# Shaping a nanobody against a universal stress protein

How can one binder suit a surface that mixes greasy side chains, positive charges and exposed backbone? This site on a universal stress protein from Halobacteriales presents all three, with leucines and arginines spread across helices and strands. Covering any polar group costs it some contact with water, so a binder has to balance burial against compensation.

The target sequence: MKLLVGIDRSNRTKAVLETAIERATAMGDEITVAVVETDNGPPTDLLEQEVREFFSERSVDVSIRSLTGHAGSQLVELAEREEFDRVIIDGGRRSPLGKIQLADIAEFVLLNATMTVTLVR

The starting nanobody: QVQLQESGGGLVQPGGSLRLSCAASGLIFSDYLFGWFRQAPGKEREFVAMIIVADGSTDYADSVKGRFTISRDNGKNTVYLQMDSLKPEDTAVYYCAAREVELSPNTIDIVGTSWGQGTQVTVSS

The two are predicted to dock like this:
Amino acid sequence: MKLLVGIDRSNRTKAVLETAIERATAMGDEITVAVVETDNGPPTDLLEQEVREFFSERSVDVSIRSLTGHAGSQLVELAEREEFDRVIIDGGRRSPLGKIQLADIAEFVLLNATMTVTLVR
Amino acid sequence: QVQLQESGGGLVQPGGSLRLSCAASGLIFSDYLFGWFRQAPGKEREFVAMIIVADGSTDYADSVKGRFTISRDNGKNTVYLQMDSLKPEDTAVYYCAAREVELSPNTIDIVGTSWGQGTQVTVSS
């Protein structure tokens, strides 16, 4: 399988990437990471460096992309164009009432993606 | 095989209310999330609201927050969209969609998509 991992937040990068590796290890899947620019997120250069360090520490091969523009639409377009089987992204935060509160990028991806979407909690 | 039937559309004056229903069959209702989407002529389909049946979590497009409420009735395998304070720009065909939700300790997997046929909502004076 081909896995596309969307990264838009520094504080969630480790959790999302760990989830991607856990799934890929079981099935021998290919991992591509897309670092995605958002209005309130860190610079993509910083996120890309974190991703490279994460995979280097684990001796795991990875392809890394940088996406600019509308974050969710660029991620879905990439996933469809290159026929990824699964998109893995941060699912956002739980509300004070314990309900799931979706991140903005997750909402767009859920709405528009045709493949399986994995939301990391 | 999942089947979705929307109902409750119609013609309403600005400021009026409608309640849409999406009756689902061929599924285990609690395993699904449902979304309402709408498409006006010549425009792209847009997200309106969603609900995760298992825990009742909801989310809304900014354009409808405070005016629309999504809800569910587990006994009837039905999702509702209560639309209040309707505006002419709410005029569209409204579609129900369902995706299977697979919960795990650390993840939520969203698999497949089923669509209803749509119901027309027209807001006009």

Each step makes one edit to the incumbent, the best nanobody so far. All structures, and every gain, loss or unchanged result, are computed estimates rather than measurements.

## 1. Arg99 to Phe

Arg99, in the binder's CDR3 loop, hydrogen-bonds to the backbone of target Leu110 and Met115. What happens when an aromatic ring replaces it?

Prediction: The edit is predicted to improve binding and joins the incumbent. Phe99 packs against target Leu110, which may favor a nonpolar neighbor over a charged one. Elsewhere, binder Phe47 shifts from target Leu111 to Leu102, while binder Arg45 meets target Leu111 and binder Ile52 meets target Ile100.

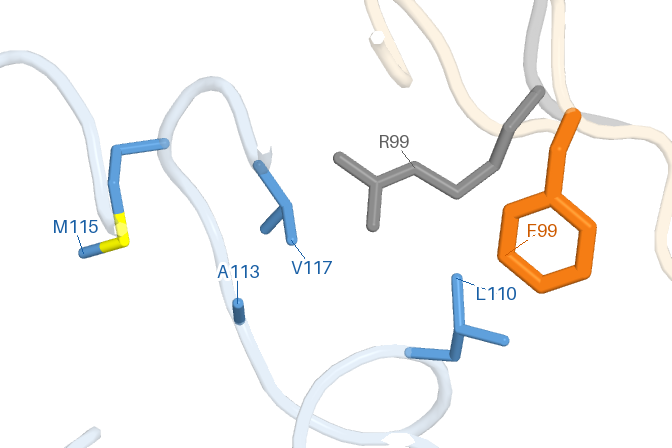
Arg99 to Phe, with the old side chain gray, the new one orange, and target Leu110, Ala113, Met115 and Val117 blue. Here and below, any dashes link polar atoms that lie close in one sampled model; the description keeps to bonds found in a majority of the models.

## 2. Ile52 to Trp

In CDR2, Ile52 now rests against target Ile100. How does a much larger hydrophobic residue fare?

Prediction: Tryptophan is predicted to impair binding, so Ile52 stays. The ring still touches target Ile100, but binder Thr107 loses a hydrogen bond to target Arg23. The added bulk may shift how the nanobody sits.

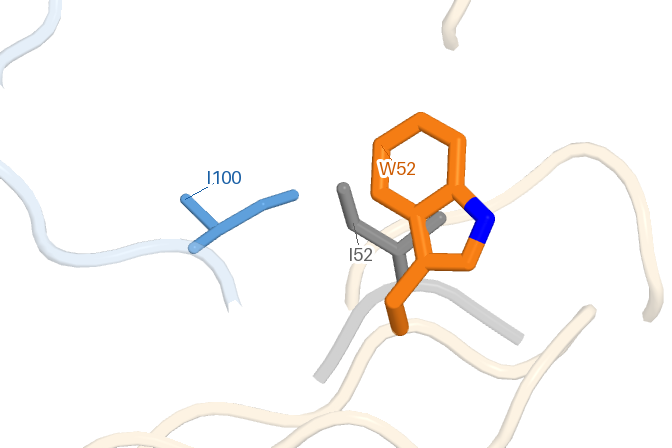
Ile52 to Trp beside target Ile100.

## 3. Ile28 to Thr

Ile28 lies in CDR1 and makes no lasting contact with the target. Does a smaller, more polar residue matter here?

Prediction: Computed binding is about the same, and the incumbent stands. Thr28 is also out of contact, which probably explains the indifference.

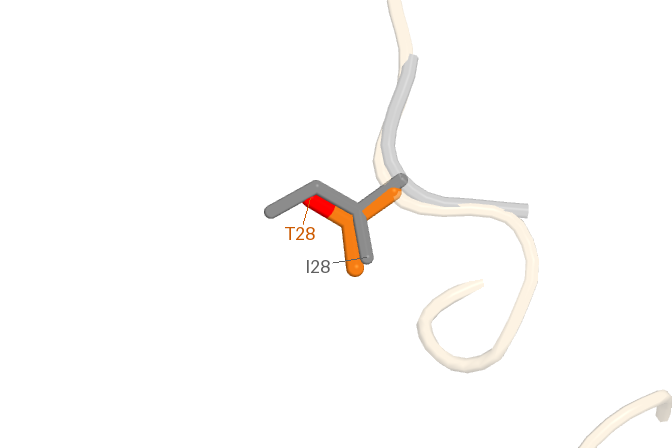
Ile28 to Thr, with no target residue near enough to draw.

## 4. Ile110 to Arg

The binder's Ile110, in CDR3, packs against the target's Leu110 and pairs backbone to backbone with target Val117. What does a long, charged side chain do here?

Prediction: It is predicted to impair binding and is set aside. Arg110 keeps both contacts and adds hydrogen bonds to the backbone of target Leu110, Ala113 and Met115. However, binder Phe47 and Asp59 lose contacts around target Gln101 and Leu102. The new bonds may not repay those losses and the cost of burying a charge.

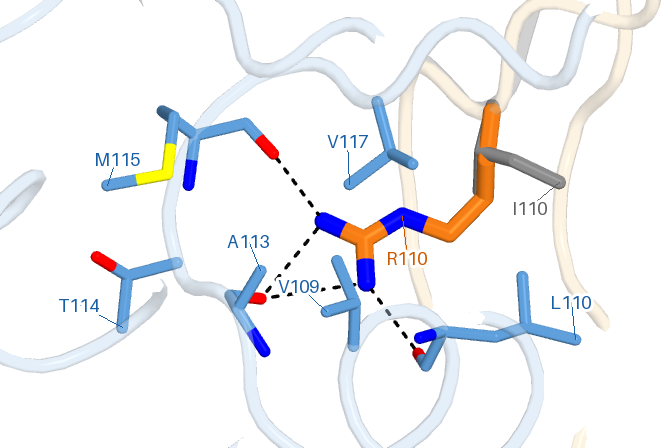
Ile110 to Arg among target Leu110, Ala113, Met115 and Val117.

## 5. Ile52 to Leu

Binder Ile52 touches target Ile100. What follows from leucine, which has the same size but branches differently?

Prediction: Little change in binding is expected, and Ile52 remains. Leu52 has no persistent target contact, and binder Phe47 and Asp59 lose packing on target Leu102 and Gln101, respectively. These particular contacts therefore seem dispensable.

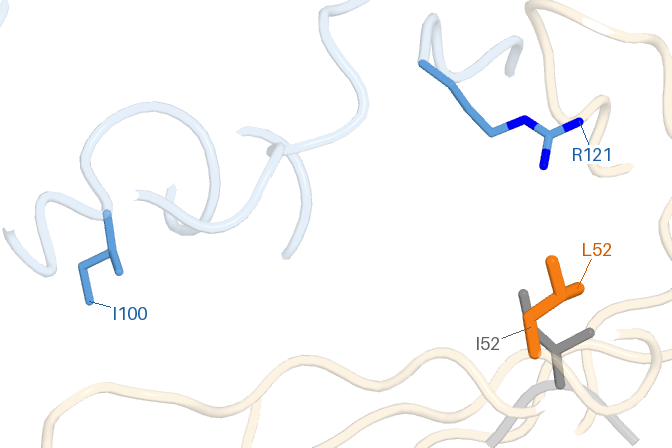
Ile52 to Leu near target Ile100 and Arg121.

## 6. Ile110 to Asn

Back in CDR3, Ile110 lies against target Leu110 while its backbone bonds to target Val117. How does a polar amide of similar size compare?

Prediction: Asparagine is predicted to impair binding greatly, and the incumbent is kept. Both local contacts survive, though binder Phe47 leaves target Leu102. An amide beside leucine probably gives up water without adequate compensation, so touching the same residues need not bring the same benefit.

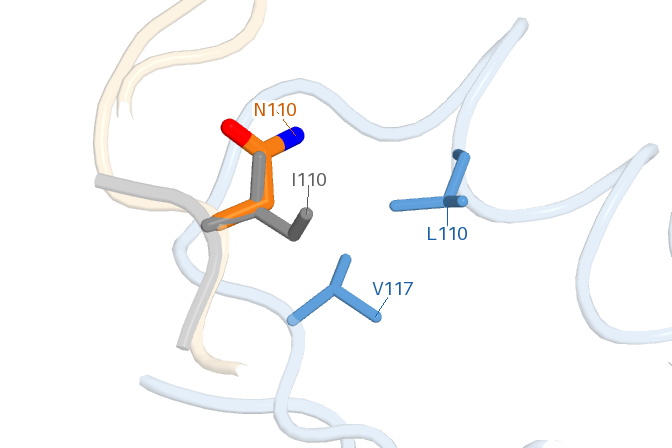
Ile110 to Asn with target Leu110 and Val117.

## 7. Asp109 to Gln

Asp109 in CDR3 forms salt bridges with target Arg23 and Arg86 and a hydrogen bond with target Thr118. What if it becomes longer and neutral, yet stays polar?

Prediction: This edit is predicted to impair binding, so Asp109 is retained. Gln109 hydrogen-bonds to target Arg86 and packs against it and target Thr116. Both salt bridges disappear, as does the bond from binder Thr107 to target Arg23. The arginine pair likely favors a negative partner.

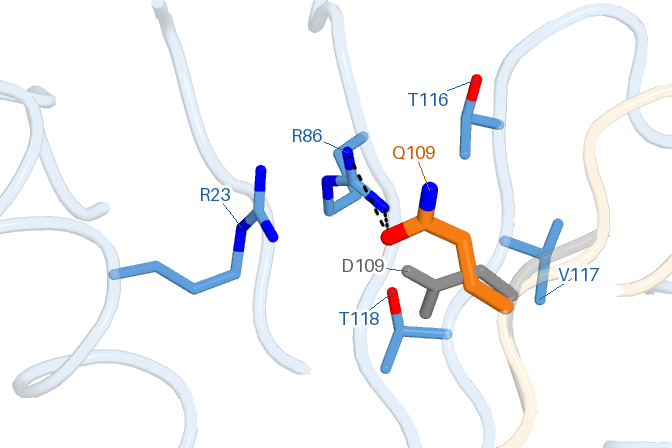
Asp109 to Gln facing target Arg23, Arg86, Thr116 and Thr118.

## 8. Ser104 to Arg

Ser104 of CDR3 uses its backbone to hydrogen-bond with target Arg121. How does adding a positive side chain play out?

Prediction: Modelled binding hardly moves, and the edit is not adopted. Arg104 preserves the backbone bond while bringing a like charge near target Arg23. Water may screen that repulsion.

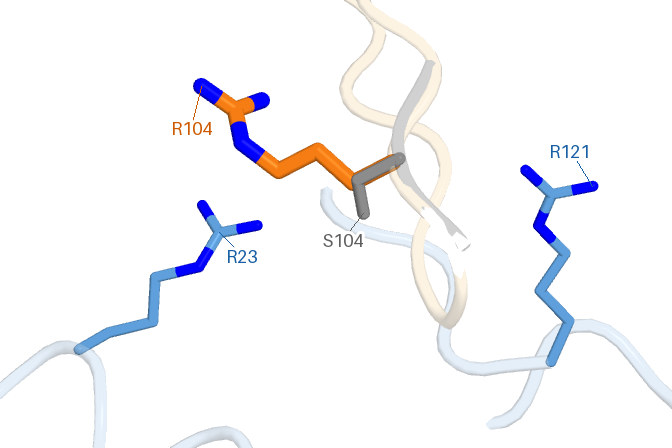
Ser104 to Arg near target Arg23 and Arg121.

## 9. Ile110 to Thr

Binder Ile110, which contacts target Leu110 and Val117, branches close to its backbone. What about threonine, similarly branched but smaller and bearing a hydroxyl?

Prediction: Threonine is predicted to impair binding, leaving Ile110 in place. It keeps both contacts and adds a hydrogen bond to the backbone of target Val117, while binder Arg45 and Ile52 lose their packing. All three replacements are more polar than isoleucine, suggesting that hydrophobic character matters here.

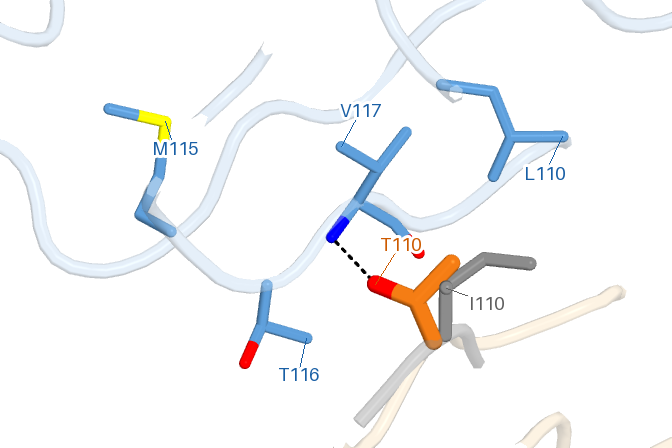
Ile110 to Thr alongside target Leu110, Met115, Thr116 and Val117.

## 10. Asp109 to Gly

The side chain of binder Asp109 engages target Arg23, Arg86 and Thr118. What is the effect of removing it altogether?

Prediction: Glycine is predicted to impair binding severely and is discarded. It only grazes target Val117 and Thr118, and binder Thr107 again loses its bond to target Arg23. Glycine lacks even glutamine's polar side chain, and its flexibility may also loosen the loop.

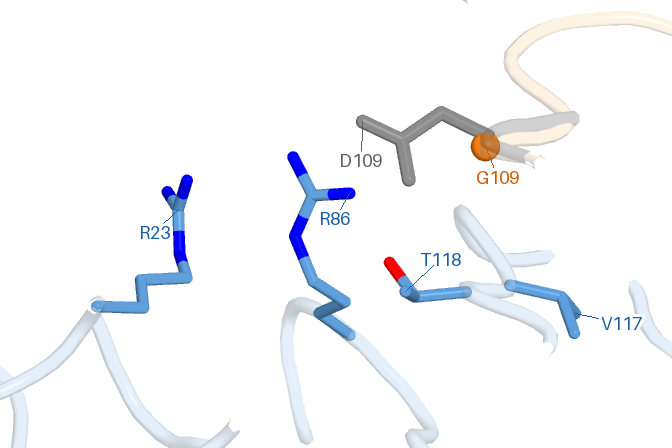
Asp109 to Gly with target Arg23, Arg86, Val117 and Thr118.

## 11. Ser57 to His

Ser57 in CDR2 lightly brushes target Gly98 and Ile100. Does a larger polar ring make a difference?

Prediction: The expected effect on binding is neutral, so Ser57 stays. His57 finds no stable partner, and binder Ile52 loses touch with target Ile100. The ring may simply point into solvent.

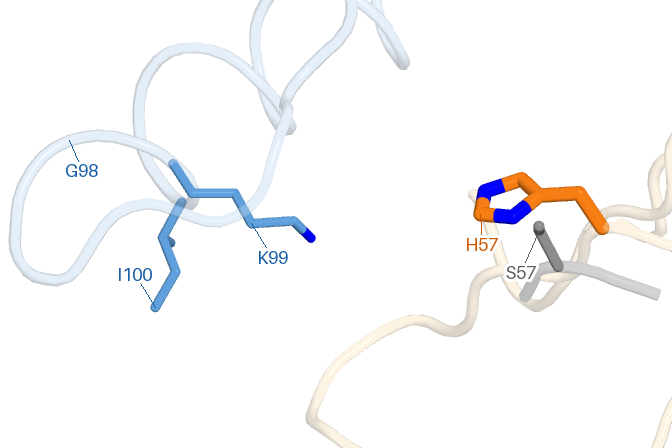
Ser57 to His near target Gly98, Lys99 and Ile100.

## 12. Asp59 to Tyr

Asp59, also in CDR2, packs against target Gln101 and hydrogen-bonds to the backbone of target Leu102. What comes of trading this acid for an aromatic residue?

Prediction: Binding is predicted to stay roughly level, and the incumbent holds. Tyr59 lies against target Ile100 and Leu102. Binder Met50 gains contact with target Leu110, and binder Asp55 forms a salt bridge with target Arg121. Losing the hydrogen bond and binder Ile52's packing may offset these gains.

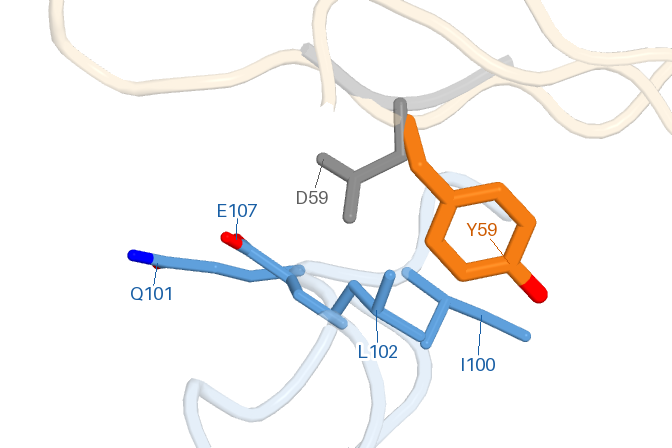
Asp59 to Tyr beside target Ile100, Gln101, Leu102 and Glu107.

## 13. Asp59 to Glu

Binder Asp59 reaches target Gln101 and the backbone of target Leu102. What if its charge extends one carbon farther?

Prediction: No appreciable change in binding is computed, and Asp59 remains. Glu59 packs against both residues without the hydrogen bond, and binder Met50 loses contact with target Leu102. This position appears to accept several arrangements.

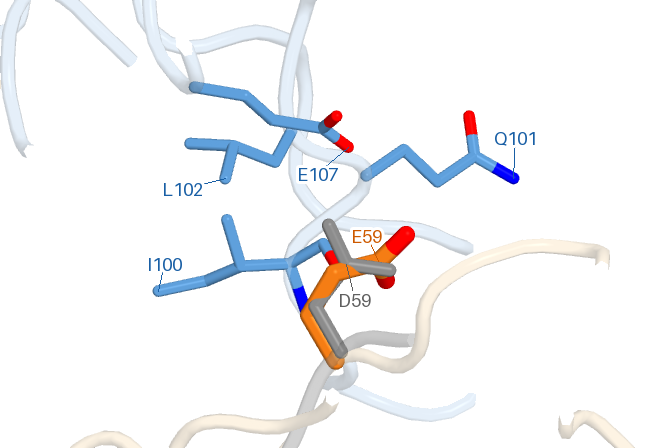
Asp59 to Glu with target Ile100, Gln101, Leu102 and Glu107.

## 14. Phe99 to Trp

Phe99 in CDR3 sits against target Leu110. How does a larger ring with a hydrogen-bond donor compare?

Prediction: The swap is predicted to impair binding, so Phe99 is kept. Trp99 packs against target Leu110 and bonds to its backbone, but binder Ile52 and Asp59 lose packing on target Ile100 and Gln101. Arginine also offers that bond, so compact, nonpolar fit seems to count for more.

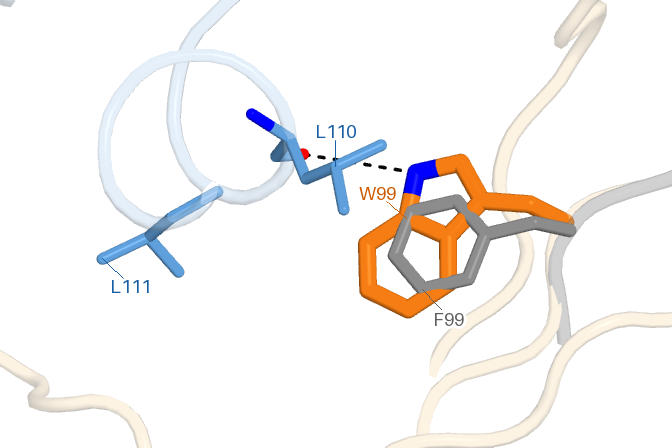
Phe99 to Trp next to target Leu110 and Leu111.

## 15. Asp55 to Glu

In the incumbent, Asp55 of CDR2 has no consistent target contact. Does lengthening this acid by one carbon matter?

Prediction: Glutamate is predicted to improve binding, and this design becomes the incumbent. Glu55 forms a salt bridge with target Arg121. The extra length probably puts that positive charge within easier reach.

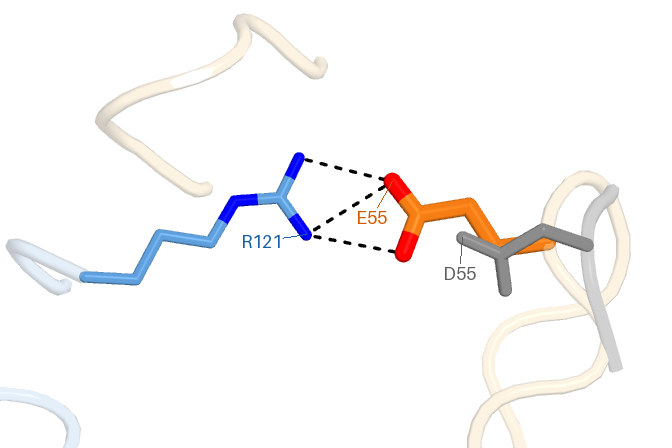
Asp55 to Glu near target Arg121.

## 16. Asn106 to Asp

Asn106 in CDR3 shares a backbone-to-backbone hydrogen bond with target Arg121. What does a negative charge do here?

Prediction: Modelled binding is essentially unchanged, and Asn106 stays. Asp106 keeps the backbone bond but forms no salt bridge, suggesting that an acid needs suitable geometry as well as a nearby arginine.

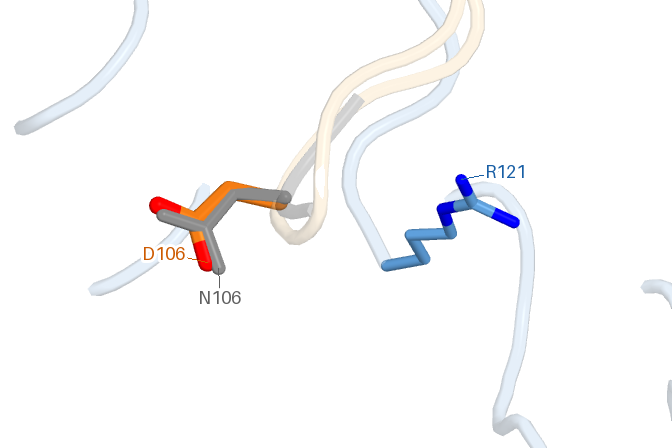
Asn106 to Asp beside target Arg121.

## The resulting design

The best design carries Arg99 to Phe and Asp55 to Glu. Together they are predicted to improve binding greatly over the start, and the interface is modelled with confidence.

Its sequence: QVQLQESGGGLVQPGGSLRLSCAASGLIFSDYLFGWFRQAPGKEREFVAMIIVAEGSTDYADSVKGRFTISRDNGKNTVYLQMDSLKPEDTAVYYCAAFEVELSPNTIDIVGTSWGQGTQVTVSS

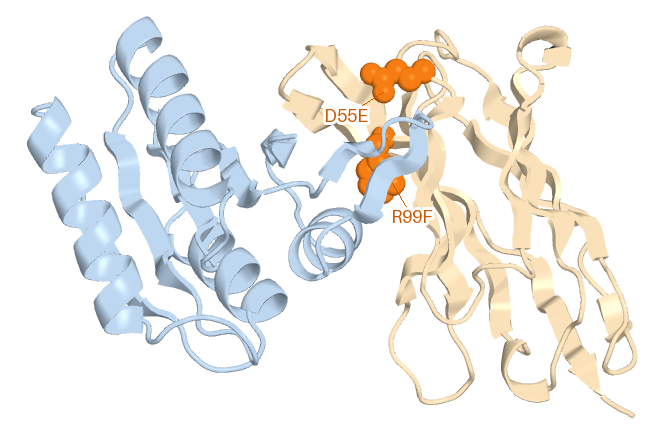
The whole final complex, with the target pale blue, the binder pale orange, and the changed side chains, Glu55 and Phe99, as orange spheres.

## What this target wants

The predictions favor a CDR3 that pairs with the target's backbone, joining binder Asn106, Ile108 and Ile110 to target Arg121, Leu119 and Val117. Around target Leu110 they favor nonpolar side chains, specifically binder Phe99 and Ile110. Framework residues Phe37, Arg45 and Trp115 cover target Leu111, though no step tests their contribution.

The target's arginines are best met by acids that reach them: binder Asp109 for target Arg23 and Arg86, and binder Glu55 for target Arg121. Binder positions 28, 57, 59, 104 and 106 tolerate the replacements tried.

In the binder, the predictions argue against removing the charge at 109, placing polar or charged residues at 110, returning to arginine at 99, and using tryptophan at 52 or 99. Near target Leu110, they favor a well-fitting hydrophobic side chain over extra hydrogen bonds.